The starting design is a 93-residue helical minibinder that rests its first and third helices against its target, a Rieske domain-containing protein from a Flavobacteriales bacterium. Every structure and change in binding described here is computed, not measured.

Target: MKKLLLLFLIISFCSQSCETNNNYIPDVYVQFQIPLTEIGGIGQAIYTNDNYGVKGIIIYHEGFNNYLAFDRACSYAPQENCEKVELDDILSPSFLVDSCCGSTFFLSDGTPTGGPASLPLKQYHTSTDGSYLYISN

Starting binder: WEAFKEYAHQFVIYLMEVLREGEERGDEAYLELAERLMAEFERFVAELEREAERAGERKIARRLREFMRLLRHAFRNAKRRFRREVREFRRRQ

Predicted complex (target, then binder):
């Protein structure tokens, strides 16, 4: 009886939370391009216009023709306006920080490294034709 | 401090390149290399921290400790992903 109740609670909780996006970064349509010259060399990252994605997108040039794109919405409480990640210019450019909750994320994969966040940032697909980076979901 | 930040960022880029190469090839030897590189880097930073403490540079010592805390966490995440990806690669063989 206890195991059945626990299993039922887990199923009900997971279904409602995950599928309704109340606790995570929502899916929005993303399809745009940006010239590679606006991003810069390996190790450089930029912010896009806040109109892309949920709270804007960070583009990171990590390696040879290797670009990553993450939504700036923090995974802790993405509905709150202040919960937005920024490039960490104080401690290290390898990490993102949300100054509202104090969560930190690894720029190379979007995974949380500190603070209350426990889920990765939302990542978008990237591809390039040598002149433009295409960002999509 | 600014010179360290740039050096550390370049190290992280290289470390992740090693891991990605191993994931693409399905080769666990790349994780062993990454662990050796990380251990070497940790020893280097530990010496810098000790030098900063001896010099009375408490802010620098704290920043070095905090950076390593973040990096250790990120590396644990990356190793977990690496092992999962290699396992999946081998299944597809």
């Amino acid at each position: 009886m206890k195991k059945l109740l626990l299993l039922f609670l887990i199923i009900s909780f997971c279904s409602q939370s995950c599928e309704t996006n109340n606790n995570y970064i929502p899916d929005v349509y993303v399809q745009f391009q940006i010239p590679l010259t606006e991003i810069g060399g390996i190790g450089q990252a930029i912010y896009t216009n806040d109109n892309y994605g949920v709270k804007g997108i960070i583009i990171y040039h990590e390696g040879f023709n290797n670009y990553l794109a993450f939504d700036r919405a923090c995974s802790y409480a993405p509905q709150e306006n202040c919960e937005k990640v920024e490039l960490d210019d104080i401690l290290s450019p390898s990490f993102l920080v949300d100054s509202c909750c104090g969560s930190t994320f690894f720029l190379s994969d979007g995974t949380p490294t500190g603070g209350p966040a426990s889920l990765p940032l939302k990542q978008y697909h990237t591809s390039t034709d040598g002149s433009y980076l295409y960002i999509s979901n | 401090w600014e010179a360290f930040k740039e050096y550390a960022h370049q190290f992280v880029i290289y470390l992740m390149e090693v891991l990605r190469e191993g994931e693409e090839r399905g080769d666990e030897a790349y994780l062993e290399l990454a662990e050796r590189l990380m251990a070497e880097f940790e020893r280097f930073v530990a010496e810098l921290e000790r030098e900063a403490e001896r010099a009375g540079e408490r802010k620098i010592a704290r920043r070095l400790r905090e950076f390593m805390r973040l990096l250790r966490h990120a590396f644990r995440n990356a190793k977990r992903r690496f092992r999962r990806e290699v396992r999946e690669f081998r299944r597809r063989q």

On helix 1, Lys5 and His9 hydrogen-bond to the target's backbone, while Val12 and Met16 lean on its Phe106. On helix 3, Phe67 and Leu70 cover the target's Phe95, and His73 and Asn77 hydrogen-bond to its Thr111–Thr113 loop. Both helices meet the target's Leu91.

## Mutant 1: positions 5 and 74

With Lys5Ala and Ala74Ser, the binder is predicted to bind far less readily. Lys5 normally bonds to the backbone of target Asp89, and Ala74 sits against target Phe106. The mutant has no reliable docking to inspect, but a lost hydrogen bond or a hydroxyl beside an aromatic ring could each be costly.

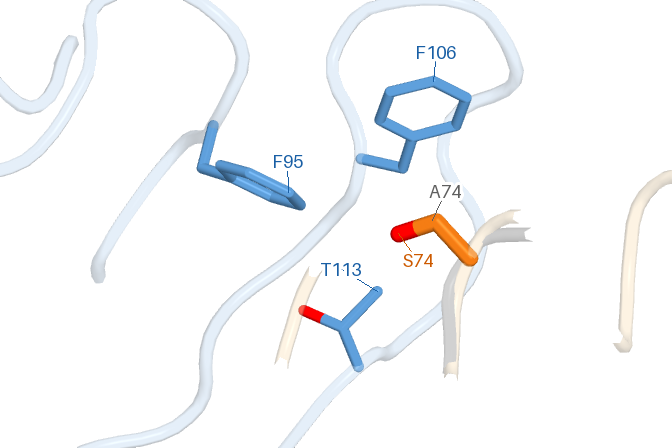
Ala74Ser overlaid on the earlier pose, with the old side chain gray, the new one orange, and target Phe95, Phe106 and Thr113 blue. The close-ups each come from a single predicted structure, whose polar contacts are dashed; only those that persist from model to model count as bonds in the text.

## Mutant 2: positions 70 and 81

Once Leu70Gln and Arg81Tyr are in, modelled binding is much looser, and the binder's placement becomes uncertain. Glutamine may be a poor substitute for leucine against the target's greasy Leu91 and Phe95, and tyrosine cannot keep arginine's salt bridge to target Asp109.

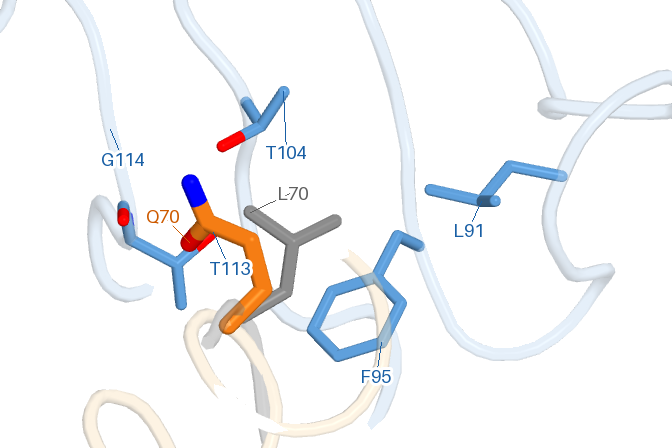
Leu70Gln overlaid on the earlier pose, near target Leu91, Phe95 and Thr104.

## Mutant 3: positions 17 and 67

What Glu17Lys and Phe67Gln do is sharply reduce predicted binding, leaving no convincing complex. Glu17 has no lasting contact, whereas Phe67 lies against target Ser92 and Phe95, so the missing ring is the likelier cause.

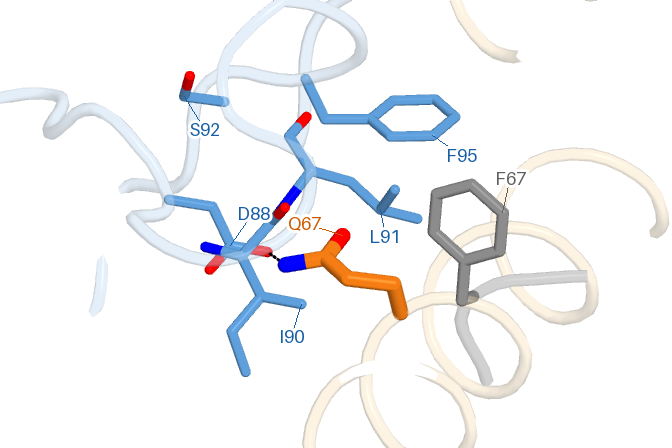
Phe67Gln beside target Leu91, Ser92 and Phe95.

## Mutant 4: positions 32, 70 and 73

Glu32Ala, Leu70Arg and His73Lys come out as affinity-enhancing in the prediction, and this mutant replaces the start as the incumbent, the design that later edits build on.

Arg70 keeps leucine's contacts with target Leu91, Phe95 and Thr104, reaches Thr113, and adds a salt bridge to Asp88. Arginine's hydrocarbon stem can cover a nonpolar patch while its tip finds an acid, which plausibly helps here, though the edits are not separated. Lys73 still touches target Thr113 but gives up histidine's hydrogen bond, and Ala32 lies outside the interface.

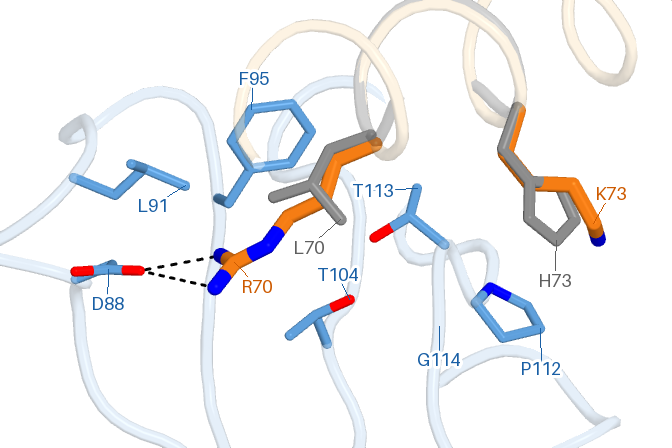
Leu70Arg and His73Lys with target Asp88, Leu91, Phe95 and Thr113.

## Mutant 5: positions 9, 13 and 63

Next come His9Gln, Ile13Val and Arg63Lys, and predicted binding worsens greatly. Gln9 keeps the backbone bond to target Gly43 but loses Tyr60 and the hydrogen bond to Ser94. Val13 only grazes the surface, Lys63 slips off target Leu91, and the binder's Lys5 lets go of target Asp89 and Leu91. Histidine's ring may help seat this whole end of helix 1.

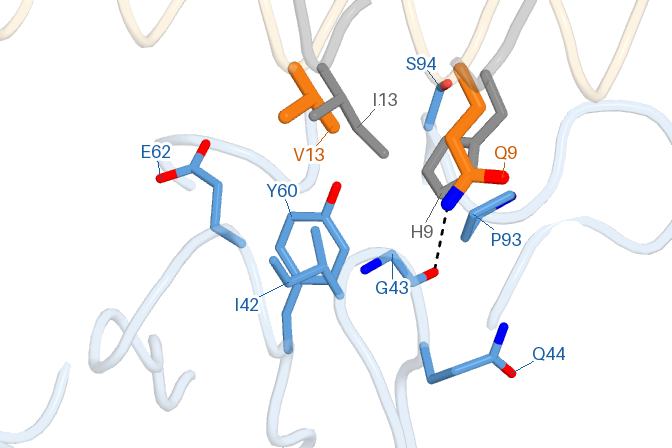
His9Gln and Ile13Val facing target Gly43, Tyr60, Pro93 and Ser94.

## Mutant 6: positions 67, 70 and 73

When it comes to Phe67Tyr, Arg70Leu and Lys73Arg, computed binding gets much worse, with no dependable pose. Leucine forfeits the bridge to target Asp88, yet the starting design docks with it. That casts suspicion on tyrosine's added hydroxyl near target Leu91 and Phe95, or on the bulkier Arg73 by target Thr113.

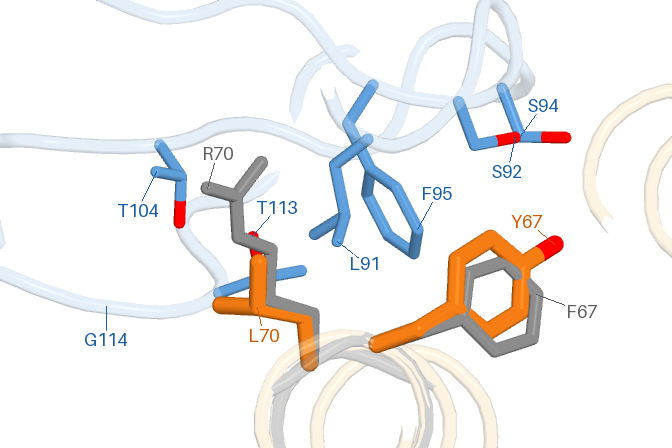
Arg70Leu and Phe67Tyr overlaid on the earlier pose, near target Leu91, Ser92 and Phe95.

## Mutant 7: positions 67 and 70

Carrying Phe67Met and Arg70Ser, the binder is expected to bind far less readily. No clear pose emerges. Both original side chains cover target Leu91 and Phe95, and a flexible methionine and short serine probably leave that patch exposed and target Asp88 unpaired.

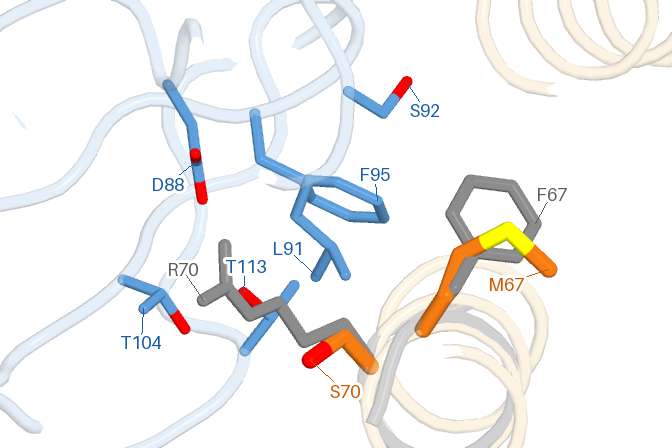
Arg70Ser and Phe67Met overlaid on the earlier pose, near target Asp88, Leu91 and Phe95.

## Mutant 8: positions 71, 73 and 77

Once Leu71Met, Lys73Arg and Asn77Tyr are made, the predicted hold is far looser and the docking unreliable. In the incumbent, Leu71 just brushes target Phe95, Lys73 rests on target Thr113, and Asn77 hydrogen-bonds to target Thr111 and the Pro112 backbone. A large tyrosine is unlikely to reproduce that small amide's bonds.

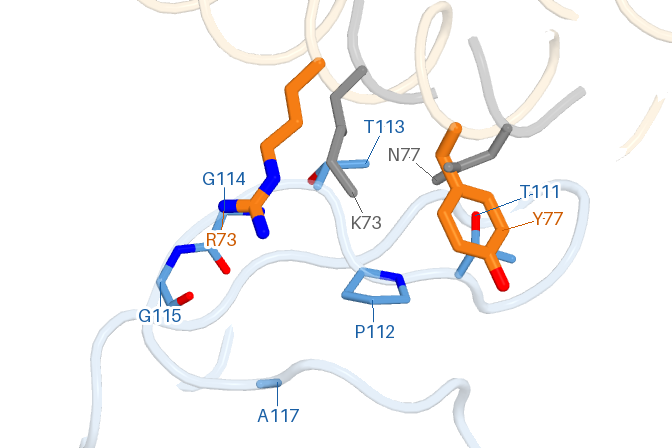
Asn77Tyr and Lys73Arg along target Thr111, Pro112 and Thr113.

## Mutant 9: positions 16, 67 and 70

What Met16His, Phe67His and Arg70Ile do is cut modelled binding severely, leaving no trustworthy pose. Polar histidines replace the nonpolar partners of target Phe106 and Phe95, and isoleucine cannot pair with target Asp88. Any of these could contribute.

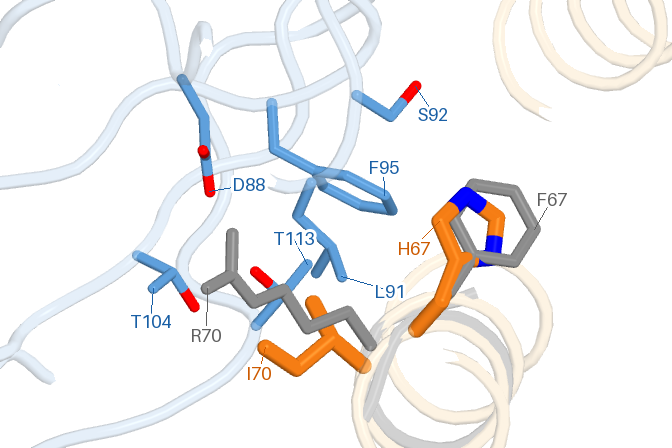
Arg70Ile and Phe67His overlaid on the earlier pose, near target Asp88, Leu91 and Phe95.

## Mutant 10: positions 13 and 63

Ile13Val and Arg63Gln are together predicted to enhance affinity, and both enter the incumbent. Val13 skims the same target residues as isoleucine, and Gln63 stays on target Leu91. The binder's Lys5 gains a bond to the backbone of target Ile90, while its His9 loses touch with target Tyr60. These small shifts do not clearly explain the gain.

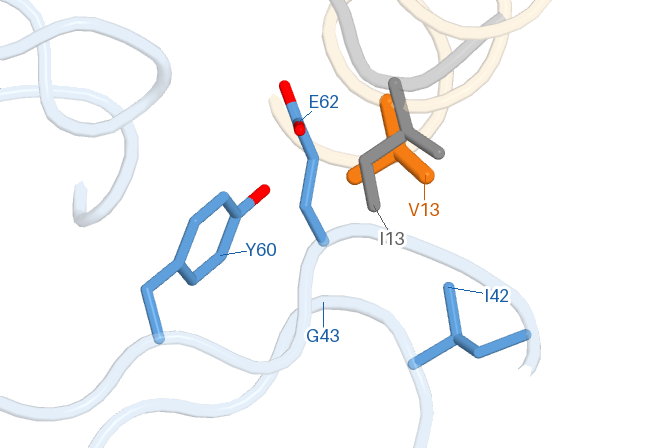
Ile13Val near target Ile42, Gly43, Tyr60 and Glu62.

## Mutant 11: positions 23 and 63

Here the edits are Glu23Met and Gln63Arg, and computed binding worsens drastically, with no settled pose. The contacts offer little explanation: Glu23 has no steady partner on the target, and in earlier designs Arg63 rests on target Leu91 just as Gln63 does.

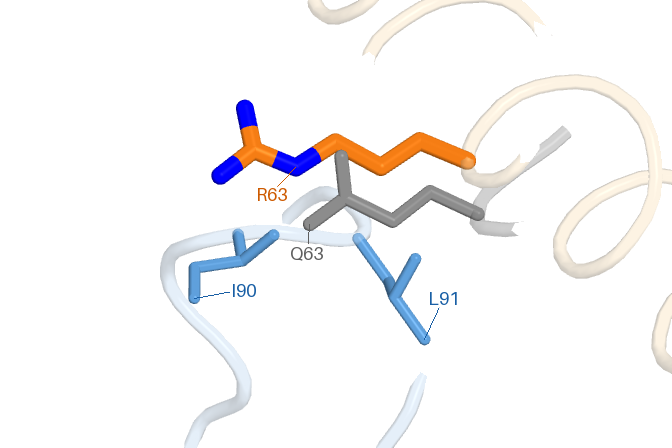
Gln63Arg beside target Ile90 and Leu91.

## Mutant 12: positions 9, 13 and 28

As for His9Asn, Val13Ile and Glu28Asp, predicted binding gets far worse. Asn9 touches target Pro93 but lacks histidine's bonds to Gly43 and Ser94, and the binder's Lys5 detaches from the target's Asp89–Leu91 loop. Ile13 still only skims the target and Asp28 stays clear of it, making position 9 the main suspect.

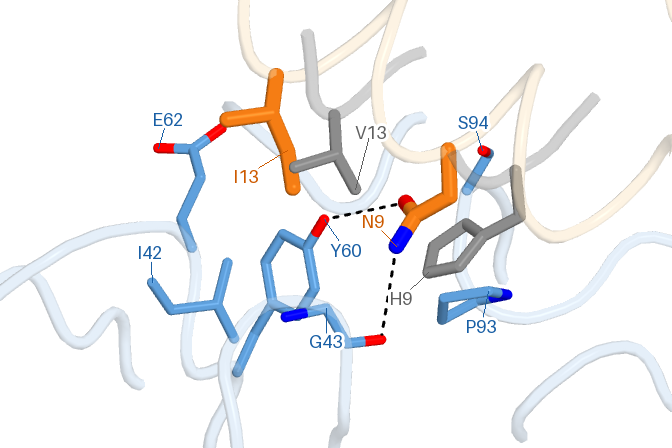
His9Asn and Val13Ile facing target Gly43, Tyr60, Pro93 and Ser94.

## Mutant 13: positions 13 and 23

With Val13Ile and Glu23Met, the binder is predicted to bind about as before, so the incumbent stays. Ile13 makes the same glancing contacts, Met23 has no steady ones, and His9 regains target Tyr60. Since Met23 is tolerated here, mutant 11's drop more likely involves Arg63, at least alongside Val13.

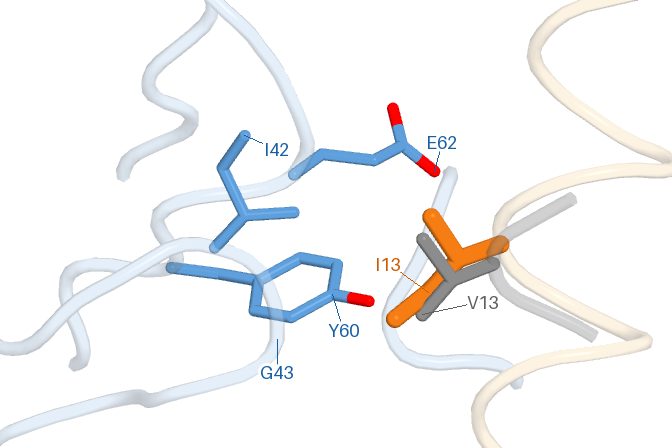
Val13Ile near target Ile42, Gly43, Tyr60 and Glu62.

## Mutant 14: positions 5, 9 and 63

Once Lys5Arg, His9Asn and Gln63Arg are introduced, modelled binding is much looser. Arg5 bonds to the backbone of target Asp89 and Ser92, and this time Asn9 keeps the bonds to target Gly43 and Ser94. However, binder positions 1, 5, 63 and 66 all stop pressing on target Leu91. Hydrogen bonds alone apparently cannot make up for that packing.

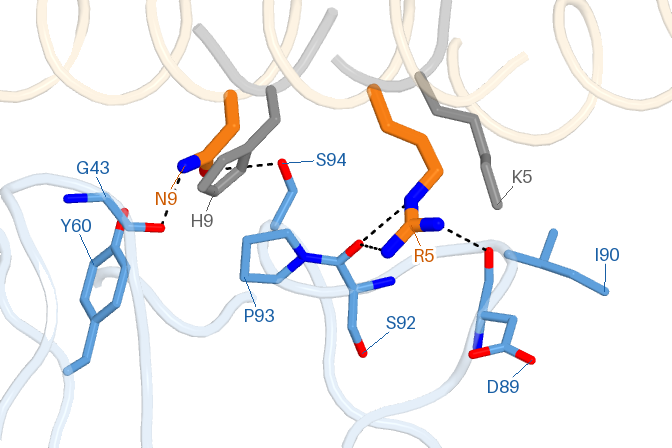
His9Asn and Lys5Arg with target Gly43, Asp89, Ser92 and Ser94.

## Mutant 15: positions 46, 54 and 60

What Ala46Glu, Arg54Glu and Ile60Tyr do, basically, is leave predicted binding as it was, and they are not kept. None of these binder positions holds a steady contact before or after, which probably explains the indifference.

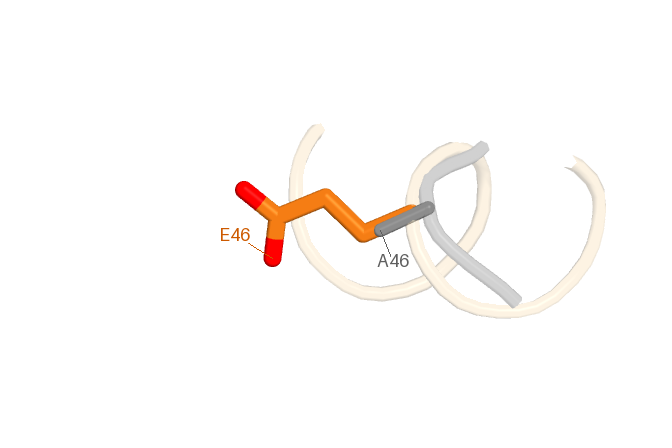
Ala46Glu, with no target residue close enough to draw.

## Mutant 16: positions 1, 13 and 24

Trp1Met, Val13Ile and Glu24Arg are computed to be affinity-enhancing, and the mutant becomes the incumbent. Ile13 now settles against target Gly43, and His9 recovers target Tyr60. Met1 touches target Leu91 more lightly than tryptophan does, and Arg24 has no stable contact. Val13Ile brings no gain in mutant 13, so it cannot simply take the credit.

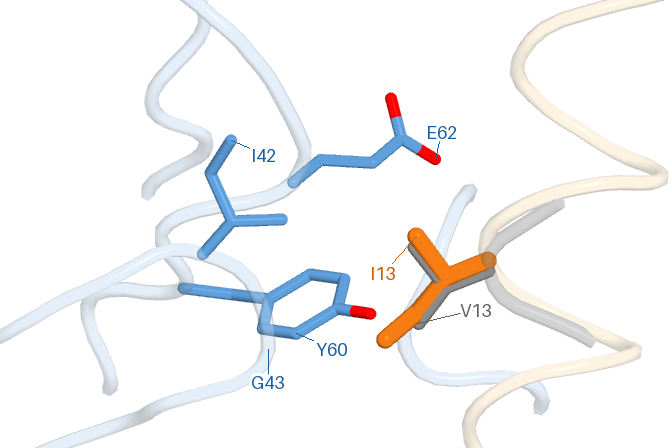
Val13Ile beside target Ile42, Gly43, Tyr60 and Glu62.

## Mutant 17: positions 12, 69 and 71

With Val12Asn, Arg69Asn and Leu71Trp, predicted binding worsens, and the incumbent stands. Asn12 adds a hydrogen bond to target Ser94, and Trp71 reaches target Phe95 and Phe106. But Asn69 loses arginine's bond to the backbone of target Thr113, and Asn77 loses its bond to target Pro112. Those losses, or a polar amide against Phe106, may outweigh the new contacts.

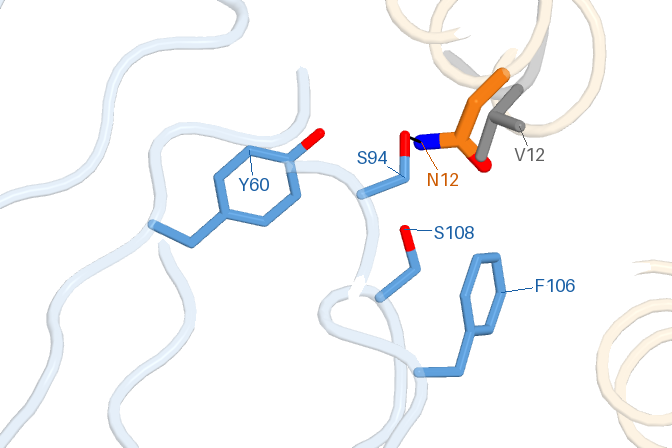
Val12Asn among target Tyr60, Ser94, Phe106 and Ser108.

## What this target wants

The best design is mutant 16, predicted to bind far better than the start. It carries Trp1Met, Glu24Arg, Glu32Ala, Arg63Gln, Leu70Arg and His73Lys, with position 13 back at isoleucine.

Final binder: MEAFKEYAHQFVIYLMEVLREGERRGDEAYLALAERLMAEFERFVAELEREAERAGERKIARQLREFMRRLRKAFRNAKRRFRREVREFRRRQ

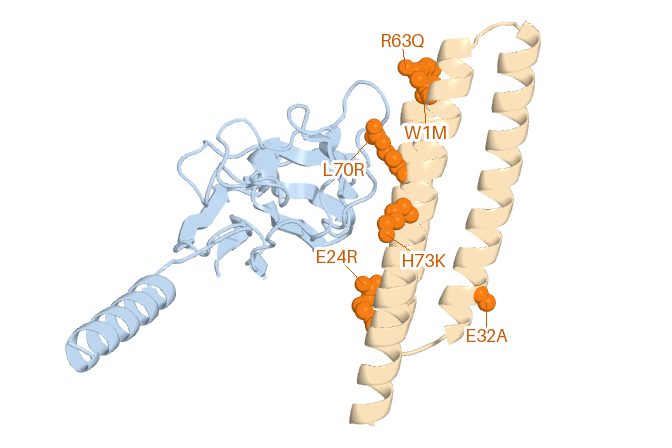
The final complex, with the target pale blue, the binder pale orange, and side chains that differ from the start as orange spheres.

The predictions favor a binder that covers the target's Leu91, Phe95 and Phe106. That means phenylalanine at binder position 67, nonpolar side chains like Val12, Met16 and Ala74, and arginine at 70, which both packs and pairs with target Asp88. Glutamine looks preferable at 63, beside target Leu91.

Around that patch, they favor well-placed hydrogen bonds. Lysine at 5 and histidine at 9 hold helix 1 to the target's backbone, while Arg69 and Asn77 tie helix 3 to the target's Thr111–Thr113 loop. Position 13 accepts isoleucine or valine, and several positions away from the interface tolerate large changes.

Every mutant that replaces Lys5, His9, Phe67 or Asn77, or removes Arg70, is predicted to bind far worse, although each carries other edits too. The safer course is to keep those residues, avoid small polar side chains over the target's aromatic rings, and avoid trading packing on its Leu91 for extra hydrogen bonds.